# Designing a minibinder for a Sinomonas LysR family transcriptional regulator

The target is a LysR family transcriptional regulator from Sinomonas.

Target sequence: MSAEHWGTVGNMVHLSGIRAFVAVAKYGSTIDAAAELGFTQSAISRQVADFERYVGTNLFGRRQGGMRLNAAGRDVLPAAVEILRLADSIAARPAAQGLPAGLPKAQNLRQ

Starting binder sequence: SEEKERLFRSLRKKFLRKLRQWIRRIRRERRERRRARGDDDDDDDDDEEEEEEEDRVIRAFFLLWDIFDEALREILASLS

Computed backbone of the complex, before any changes:
């Protein structure tokens, strides 16, 4: 699987992976992030793992229990947050959100 | 449509500028850590590990740029 893409159908998943990363960083656990985003814990855990694989480095430490950012995760987090901020500002427009039938929110990805 | 394209180009430029600033800061901070560590800690293993981590983070920034650029292109296509 190339570092440029997660696969042909994975372009929207790339933003979902960034959302999962940021939520886990904010809430400190995949369980809490899943509750916030409207996904299962296993889906969030997979999206974070896929995101780490895509960027080529672990972003969370392997300490007991929770999900804590490592040094790389702390360095990457501001860029991930900015991507979401910019993407959300565009998607908030009605034409950009013509996807509600296309499930535009994390809750709409209840897969 | 031309207004939306101009907005997207502006957002790409802003994000790229921030990305460059973050990369410069990471490189500066690691240089300062090496200098503050002193001569005994300048031995090869510590420097190599810091360089490898820095390279991985910088690569991650370029991959994040690819995600952002692709996401903007998809949003633009959906608006037209």
């Amino acid at each position: 699987m190339s570092a440029e893409h997660w696969g042909t159908v994975g372009n929207m998943v790339h933003l979902s992976g960034i959302r999962a990363f940021v939520a886990v960083a904010k809430y400190g656990s995949t369980i809490d992030a899943a509750a916030e985003l409207g996904f299962t814990q296993s889906a969030i855990s997979r999206q974070v793992a896929d995101f780490e694989r895509y960027v080529g480095t672990n972003l969370f430490g392997r300490r007991q229990g929770g999900m804590r950012l490592n040094a790389a995760g702390r360095d990457v987090l501001p860029a991930a947050v900015e991507i979401l901020r910019l993407a959300d500002s565009i998607a908030a427009r009605p034409a950009a959100q013509g996807l509600p039938a296309g499930l535009p929110k994390a809750q709409n990805l209840r897969q | 449509s031309e207004e939306k394209e101009r907005l997207f180009r502006s957002l790409r430029k802003k994000f790229l500028r921030k990305l460059r600033q973050w990369i410069r800061r990471i490189r500066r901070e690691r240089r300062e850590r090496r200098r503050a560590r002193g001569d005994d800690d300048d031995d090869d293993d510590d420097d190599e590990e810091e360089e490898e981590e820095e390279d991985r983070v910088i690569r991650a920034f370029f991959l994040l740029w690819d995600i952002f650029d692709e996401a903007l292109r998809e949003i633009l296509a959906s608006l037209s």

All structures and binding effects described here are predicted by computer rather than measured in a laboratory.

## p.Glu70Phe

Problem: The starting binder is the first parent. What does p.Glu70Phe, in its second helix, do?

Solution: It is predicted to diminish binding greatly. Glu70 hydrogen-bonds to target Asn11, whereas the mutant cannot be placed reliably on the target. A bulky, nonpolar ring probably suits this polar spot poorly.

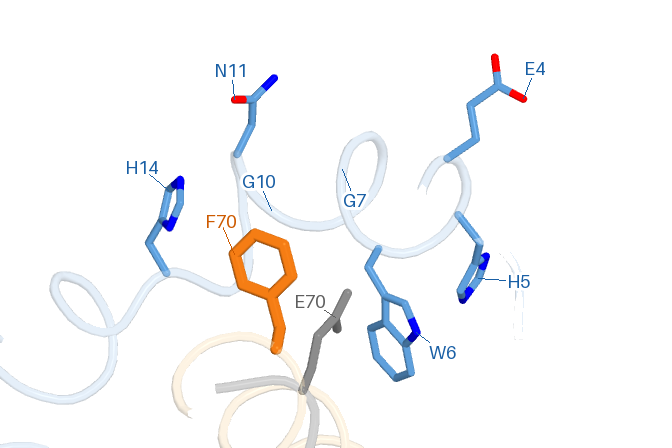
The p.Glu70Phe site near target Asn11 and His14, with the old side chain gray, the new one orange and target residues blue. Each close-up shows one of several predicted models, with close polar atoms joined by dashes; the text follows the consensus of the predictions, so the two can differ.

## p.Arg56Gln

Problem: How does p.Arg56Gln, removing a positive charge from the second helix, fare?

Solution: The change is computed to be unfavorable. Arg56 rests against target Thr57, which glutamine only grazes. Shorter reach may explain the loss, which comes despite binder Leu7 gaining contact with target Arg93.

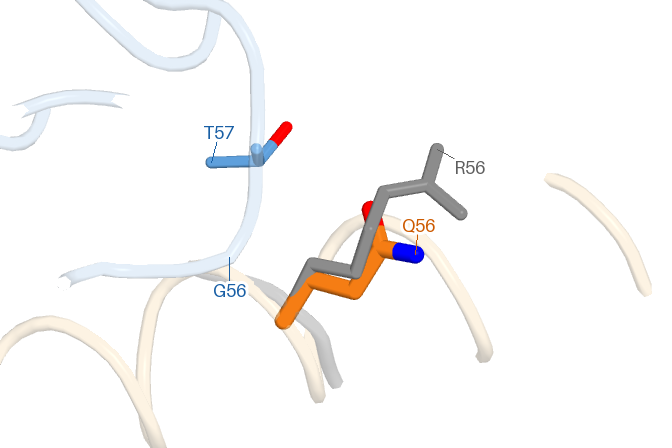
The p.Arg56Gln site beside target Gly56 and Thr57.

## p.Phe8Tyr

Problem: What follows when p.Phe8Tyr adds a hydroxyl group in the first helix?

Solution: Predicted binding is essentially unchanged, and the parent stays. Neither ring makes lasting contact with the target.

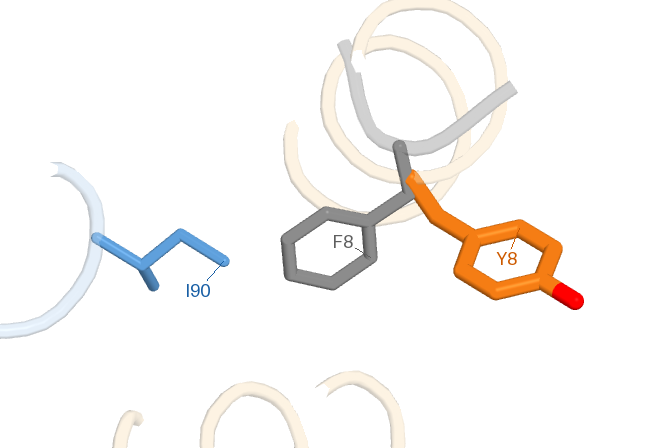
The p.Phe8Tyr site with target Ile90.

## p.Glu70Arg and p.Leu72Glu

Problem: What happens when p.Glu70Arg and p.Leu72Glu rearrange the second helix's charges?

Solution: Together they are predicted to diminish binding. Arg70 trades the hydrogen bond to target Asn11 for bonds to target Tyr54 and the Val13 backbone. Glu72 loses leucine's faint touch on target Ile90. Elsewhere, binder Phe15 leaves target Ala79, and binder Glu29 approaches the similarly charged target Asp75. These costs may outweigh the new bonds, but neither change can be blamed alone.

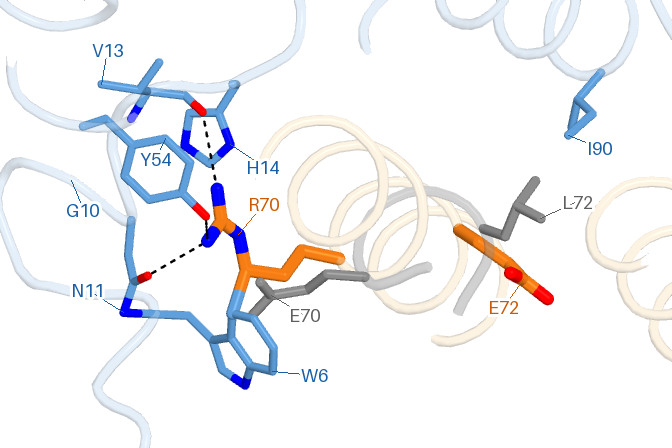
The p.Glu70Arg and p.Leu72Glu sites with target Asn11, Val13, Tyr54 and Ile90.

## p.Ile67Leu and p.Glu74Gly

Problem: Does pairing p.Ile67Leu with p.Glu74Gly in the second helix alter binding?

Solution: The pair is computed to be unfavorable. Leu67 keeps isoleucine's contacts with target Ile18 and Tyr54 but loses Phe51. Binder Leu63 and Leu67 gain backbone hydrogen bonds to target Tyr54, and binder Leu64 reaches target Val55. Position 74 has no stable contact either way, so the contacts offer no clear explanation. Glycine may destabilize the helix.

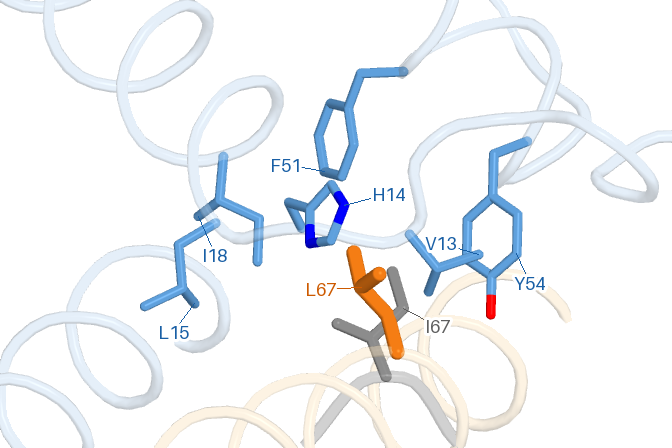
The p.Ile67Leu site among target Ile18, Phe51 and Tyr54.

## p.Ile26Lys and p.Val57Arg

Problem: What comes of adding a positive charge to each helix with p.Ile26Lys and p.Val57Arg?

Solution: This mutant is predicted to diminish binding sharply. In the parent, Ile26 lies against target Asp75 and Val57 against target Ala72. No dependable bound arrangement emerges for the mutant. Despite the nearby acid, one or both long, charged side chains may fit poorly.

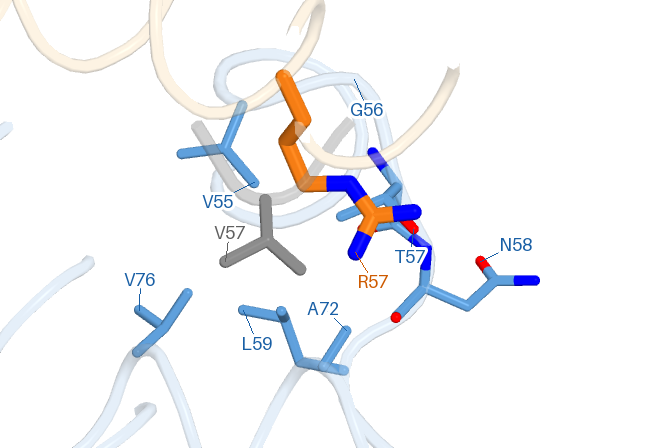
The p.Val57Arg change overlaid on the parent's pose, near target Thr57, Ala72 and Val76.

## p.Ile67Leu and p.Ala71Ile

Problem: How does p.Ile67Leu fare alongside p.Ala71Ile, one helical turn away?

Solution: The combination is predicted to boost binding greatly, and it becomes the parent. Leu67 exchanges target Phe51 for His14 while keeping Ile18 and Tyr54. Ile71 meets target Leu15, as alanine does, but offers more nonpolar surface. Binder Leu63 gains a backbone hydrogen bond to target Tyr54, while binder Leu64 and Leu76 reach target Val55 and Ile90, respectively. Fuller hydrophobic packing is a plausible cause, though neither change is tested alone.

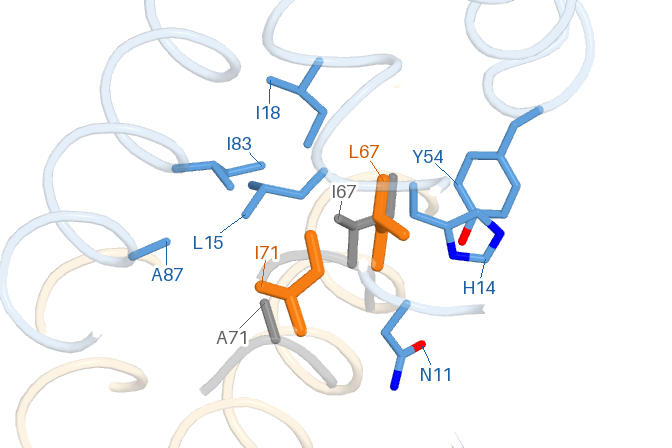
The p.Ile67Leu and p.Ala71Ile sites with target His14, Leu15, Ile18 and Tyr54.

## p.Phe15Trp

Problem: What does enlarging a first-helix ring with p.Phe15Trp do?

Solution: It is computed to be strongly unfavorable. Phe15 spans target Ala79, Glu82, Ile83 and Leu86, and tryptophan loses the last of these. Binder Leu76 also leaves target Ile90, while binder Leu79 picks up target Ala96. The larger ring may shift how the helices sit.

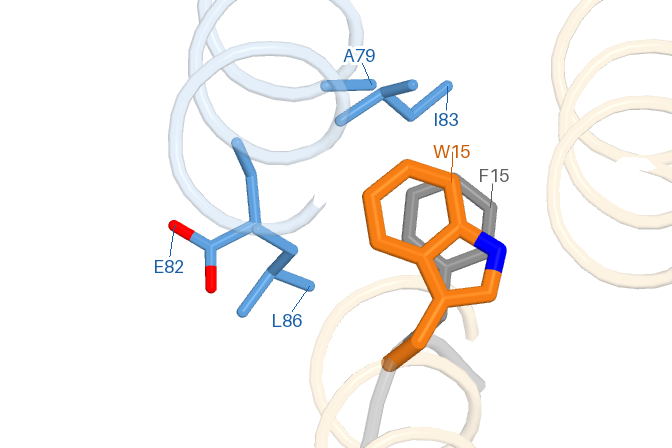
The p.Phe15Trp site against target Ala79, Glu82, Ile83 and Leu86.

## p.Leu64Phe and p.Ile75Met

Problem: How do two nonpolar second-helix changes, p.Leu64Phe and p.Ile75Met, perform together?

Solution: They are predicted to diminish binding severely. The parent's Leu64 nestles among target Phe51, Val55 and Ile83, and its Ile75 touches target Ala87 and Ile90. The mutant's placement is uncertain. Phenylalanine may overfill its pocket, although methionine could also contribute.

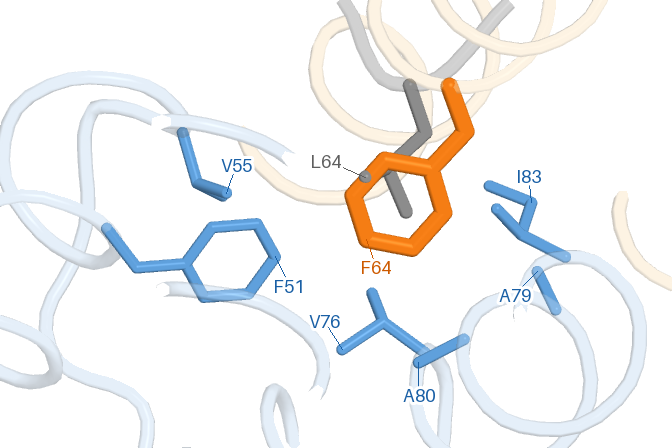
The p.Leu64Phe site among target Phe51, Val55, Val76 and Ile83.

## p.Ser78Gln

Problem: What is the effect of p.Ser78Gln, near the second helix's end?

Solution: The change is computed to be neutral and is not kept. Neither polar side chain engages the target consistently.

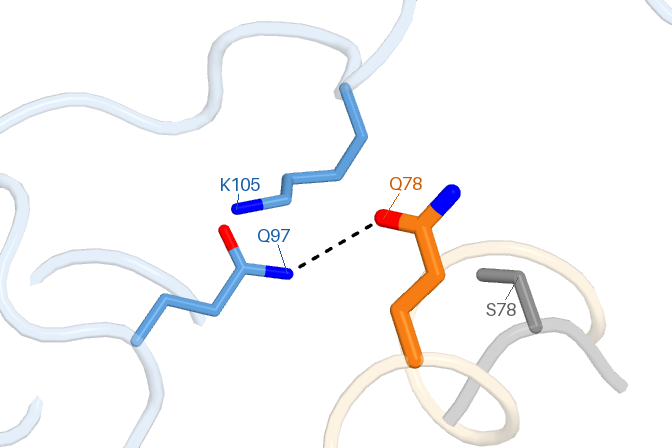
The p.Ser78Gln site with target Gln97 and Lys105.

## p.Ile26His and p.Ala60Phe

Problem: What happens when p.Ile26His and p.Ala60Phe add a ring to each helix?

Solution: The result is computed to be highly unfavorable. The parent's Ile26 contacts target Asp75 and its Ala60 contacts target Val55, but the mutant yields no trustworthy complex. A space that suits alanine may be too tight for phenylalanine, though histidine's effect cannot be separated.

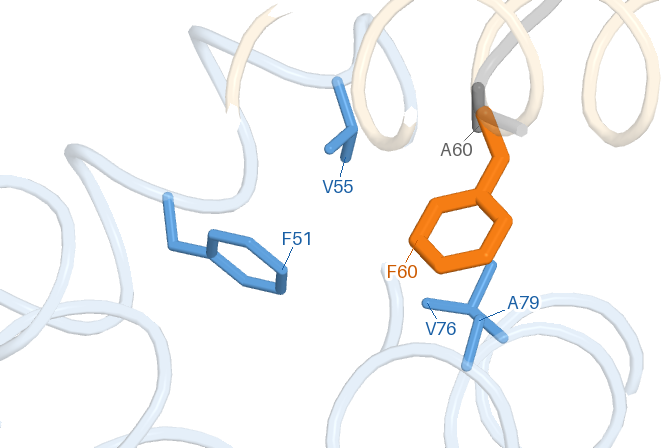
The p.Ala60Phe change overlaid on the parent's pose, among target Phe51, Val55, Val76 and Ala79.

## p.Phe15Met

Problem: How does a flexible side chain fare in the first helix with p.Phe15Met?

Solution: Methionine is predicted to diminish binding greatly. Phe15 covers target Ala79, Glu82, Ile83 and Leu86, and without it the binder finds no convincing position. Since tryptophan also fares badly, this patch seems to need phenylalanine's particular size and shape.

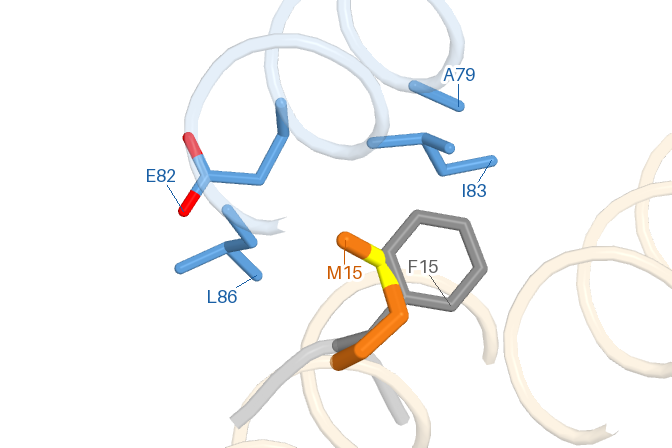
The p.Phe15Met site against target Ala79, Glu82, Ile83 and Leu86.

## p.Leu79Ala

Problem: What does p.Leu79Ala do in the binder's terminal loop?

Solution: Shortening this side chain is computed to be unfavorable. Leucine leans on target Ile90, whereas alanine makes no persistent contact, probably leaving that nonpolar surface less covered.

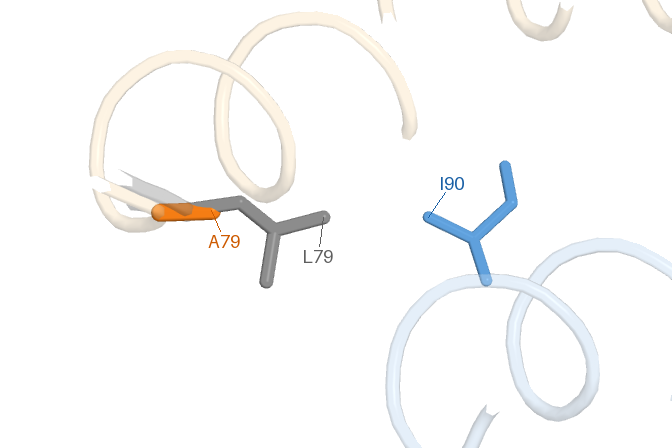
The p.Leu79Ala site beside target Ile90.

## p.Trp22Leu

Problem: What does p.Trp22Leu do in the binder's first helix?

Solution: Leucine is predicted to boost binding, and this mutant becomes the parent. Trp22 touches target Pro78, Ala79 and Glu82, and leucine keeps Pro78 and Ala79. Binder Lys14 gains target Leu86, while binder Ile75 loses target Ala87. The smaller side chain may let the helix settle better, though the contacts alone do not establish why.

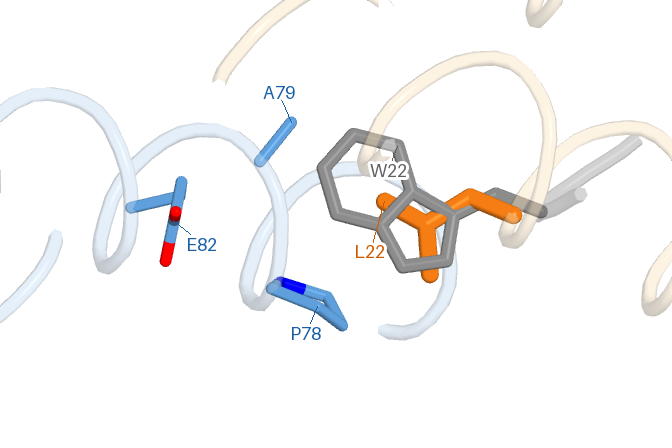
The p.Trp22Leu site against target Pro78, Ala79 and Glu82.

## p.Val57Ser and p.Ser78Gln

Problem: What follows from combining p.Val57Ser and p.Ser78Gln in the second helix?

Solution: Predicted binding stays about level, so the parent remains. Val57 contacts target Ala72 and Asp75. Serine gives up Ala72 but hydrogen-bonds to Asp75, possibly an even trade. Position 78 merely brushes the target, at Leu99 before and Met12 after.

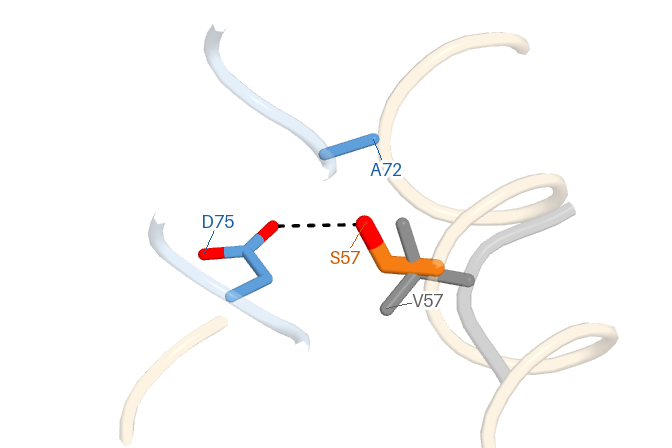
The p.Val57Ser site beside target Ala72 and Asp75.

## p.Asp43Pro and p.Val57Ser

Problem: How does p.Asp43Pro, in the loop between the helices, fare with p.Val57Ser?

Solution: This pair is computed to be roughly neutral and is not kept. Neither residue at position 43 holds a target contact, and Ser57 again trades target Ala72 for a hydrogen bond to Asp75. Binder Leu67 shifts from target His14 to Val13. Binder Glu29 moves away from target Asp75, but binder Glu74 loses its packing against target Asn11, so gains and losses may cancel.

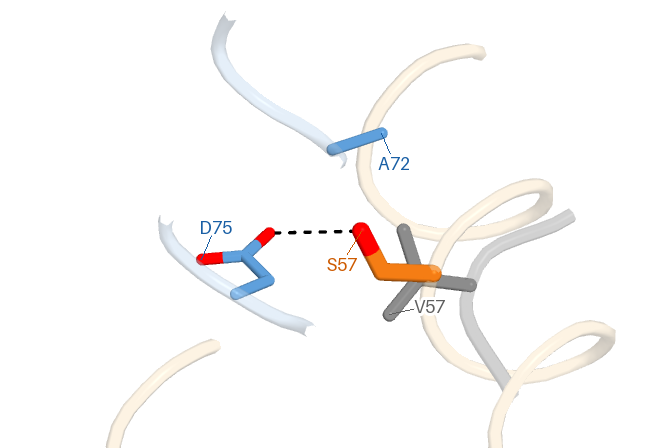
The p.Val57Ser site with target Ala72 and Asp75.

## The design with p.Trp22Leu, p.Ile67Leu and p.Ala71Ile

The best design overall carries these three changes, which together are predicted to boost binding greatly over the start.

Final binder sequence: SEEKERLFRSLRKKFLRKLRQLIRRIRRERRERRRARGDDDDDDDDDEEEEEEEDRVIRAFFLLWDLFDEILREILASLS

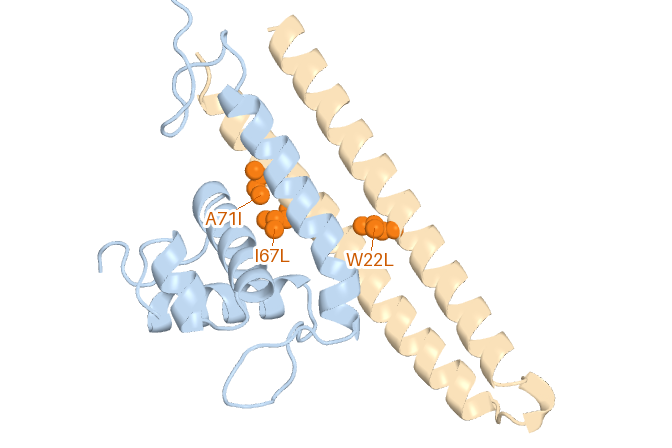
The whole final complex, with the target pale blue, the binder pale orange and the changed side chains as orange spheres.

The predictions favor two helices presenting a closely fitted, mostly nonpolar face. On the first, they favor phenylalanine at binder position 15, against target Ala79, Glu82, Ile83 and Leu86, and leucine over tryptophan at 22. On the second, binder Leu63, Leu64, Leu67 and Ile71 cover the target patch formed by Leu15, Ile18, Phe51, Tyr54 and Val55. Binder Phe68, Ile75 and Leu76 continue the packing along target Ile83, Leu86 and Ile90.

At the edges, the predictions favor keeping binder Glu70 near target Asn11, along with the reach of binder Arg56 and Leu79. Binder position 57 appears to accept valine or serine, and positions 8, 43 and 78 tolerate the changes tried. Judging only from paired changes, the things to avoid in the binder are aromatic bulk at 60 and 64, long positive side chains at 26 and 57, and glycine at 74.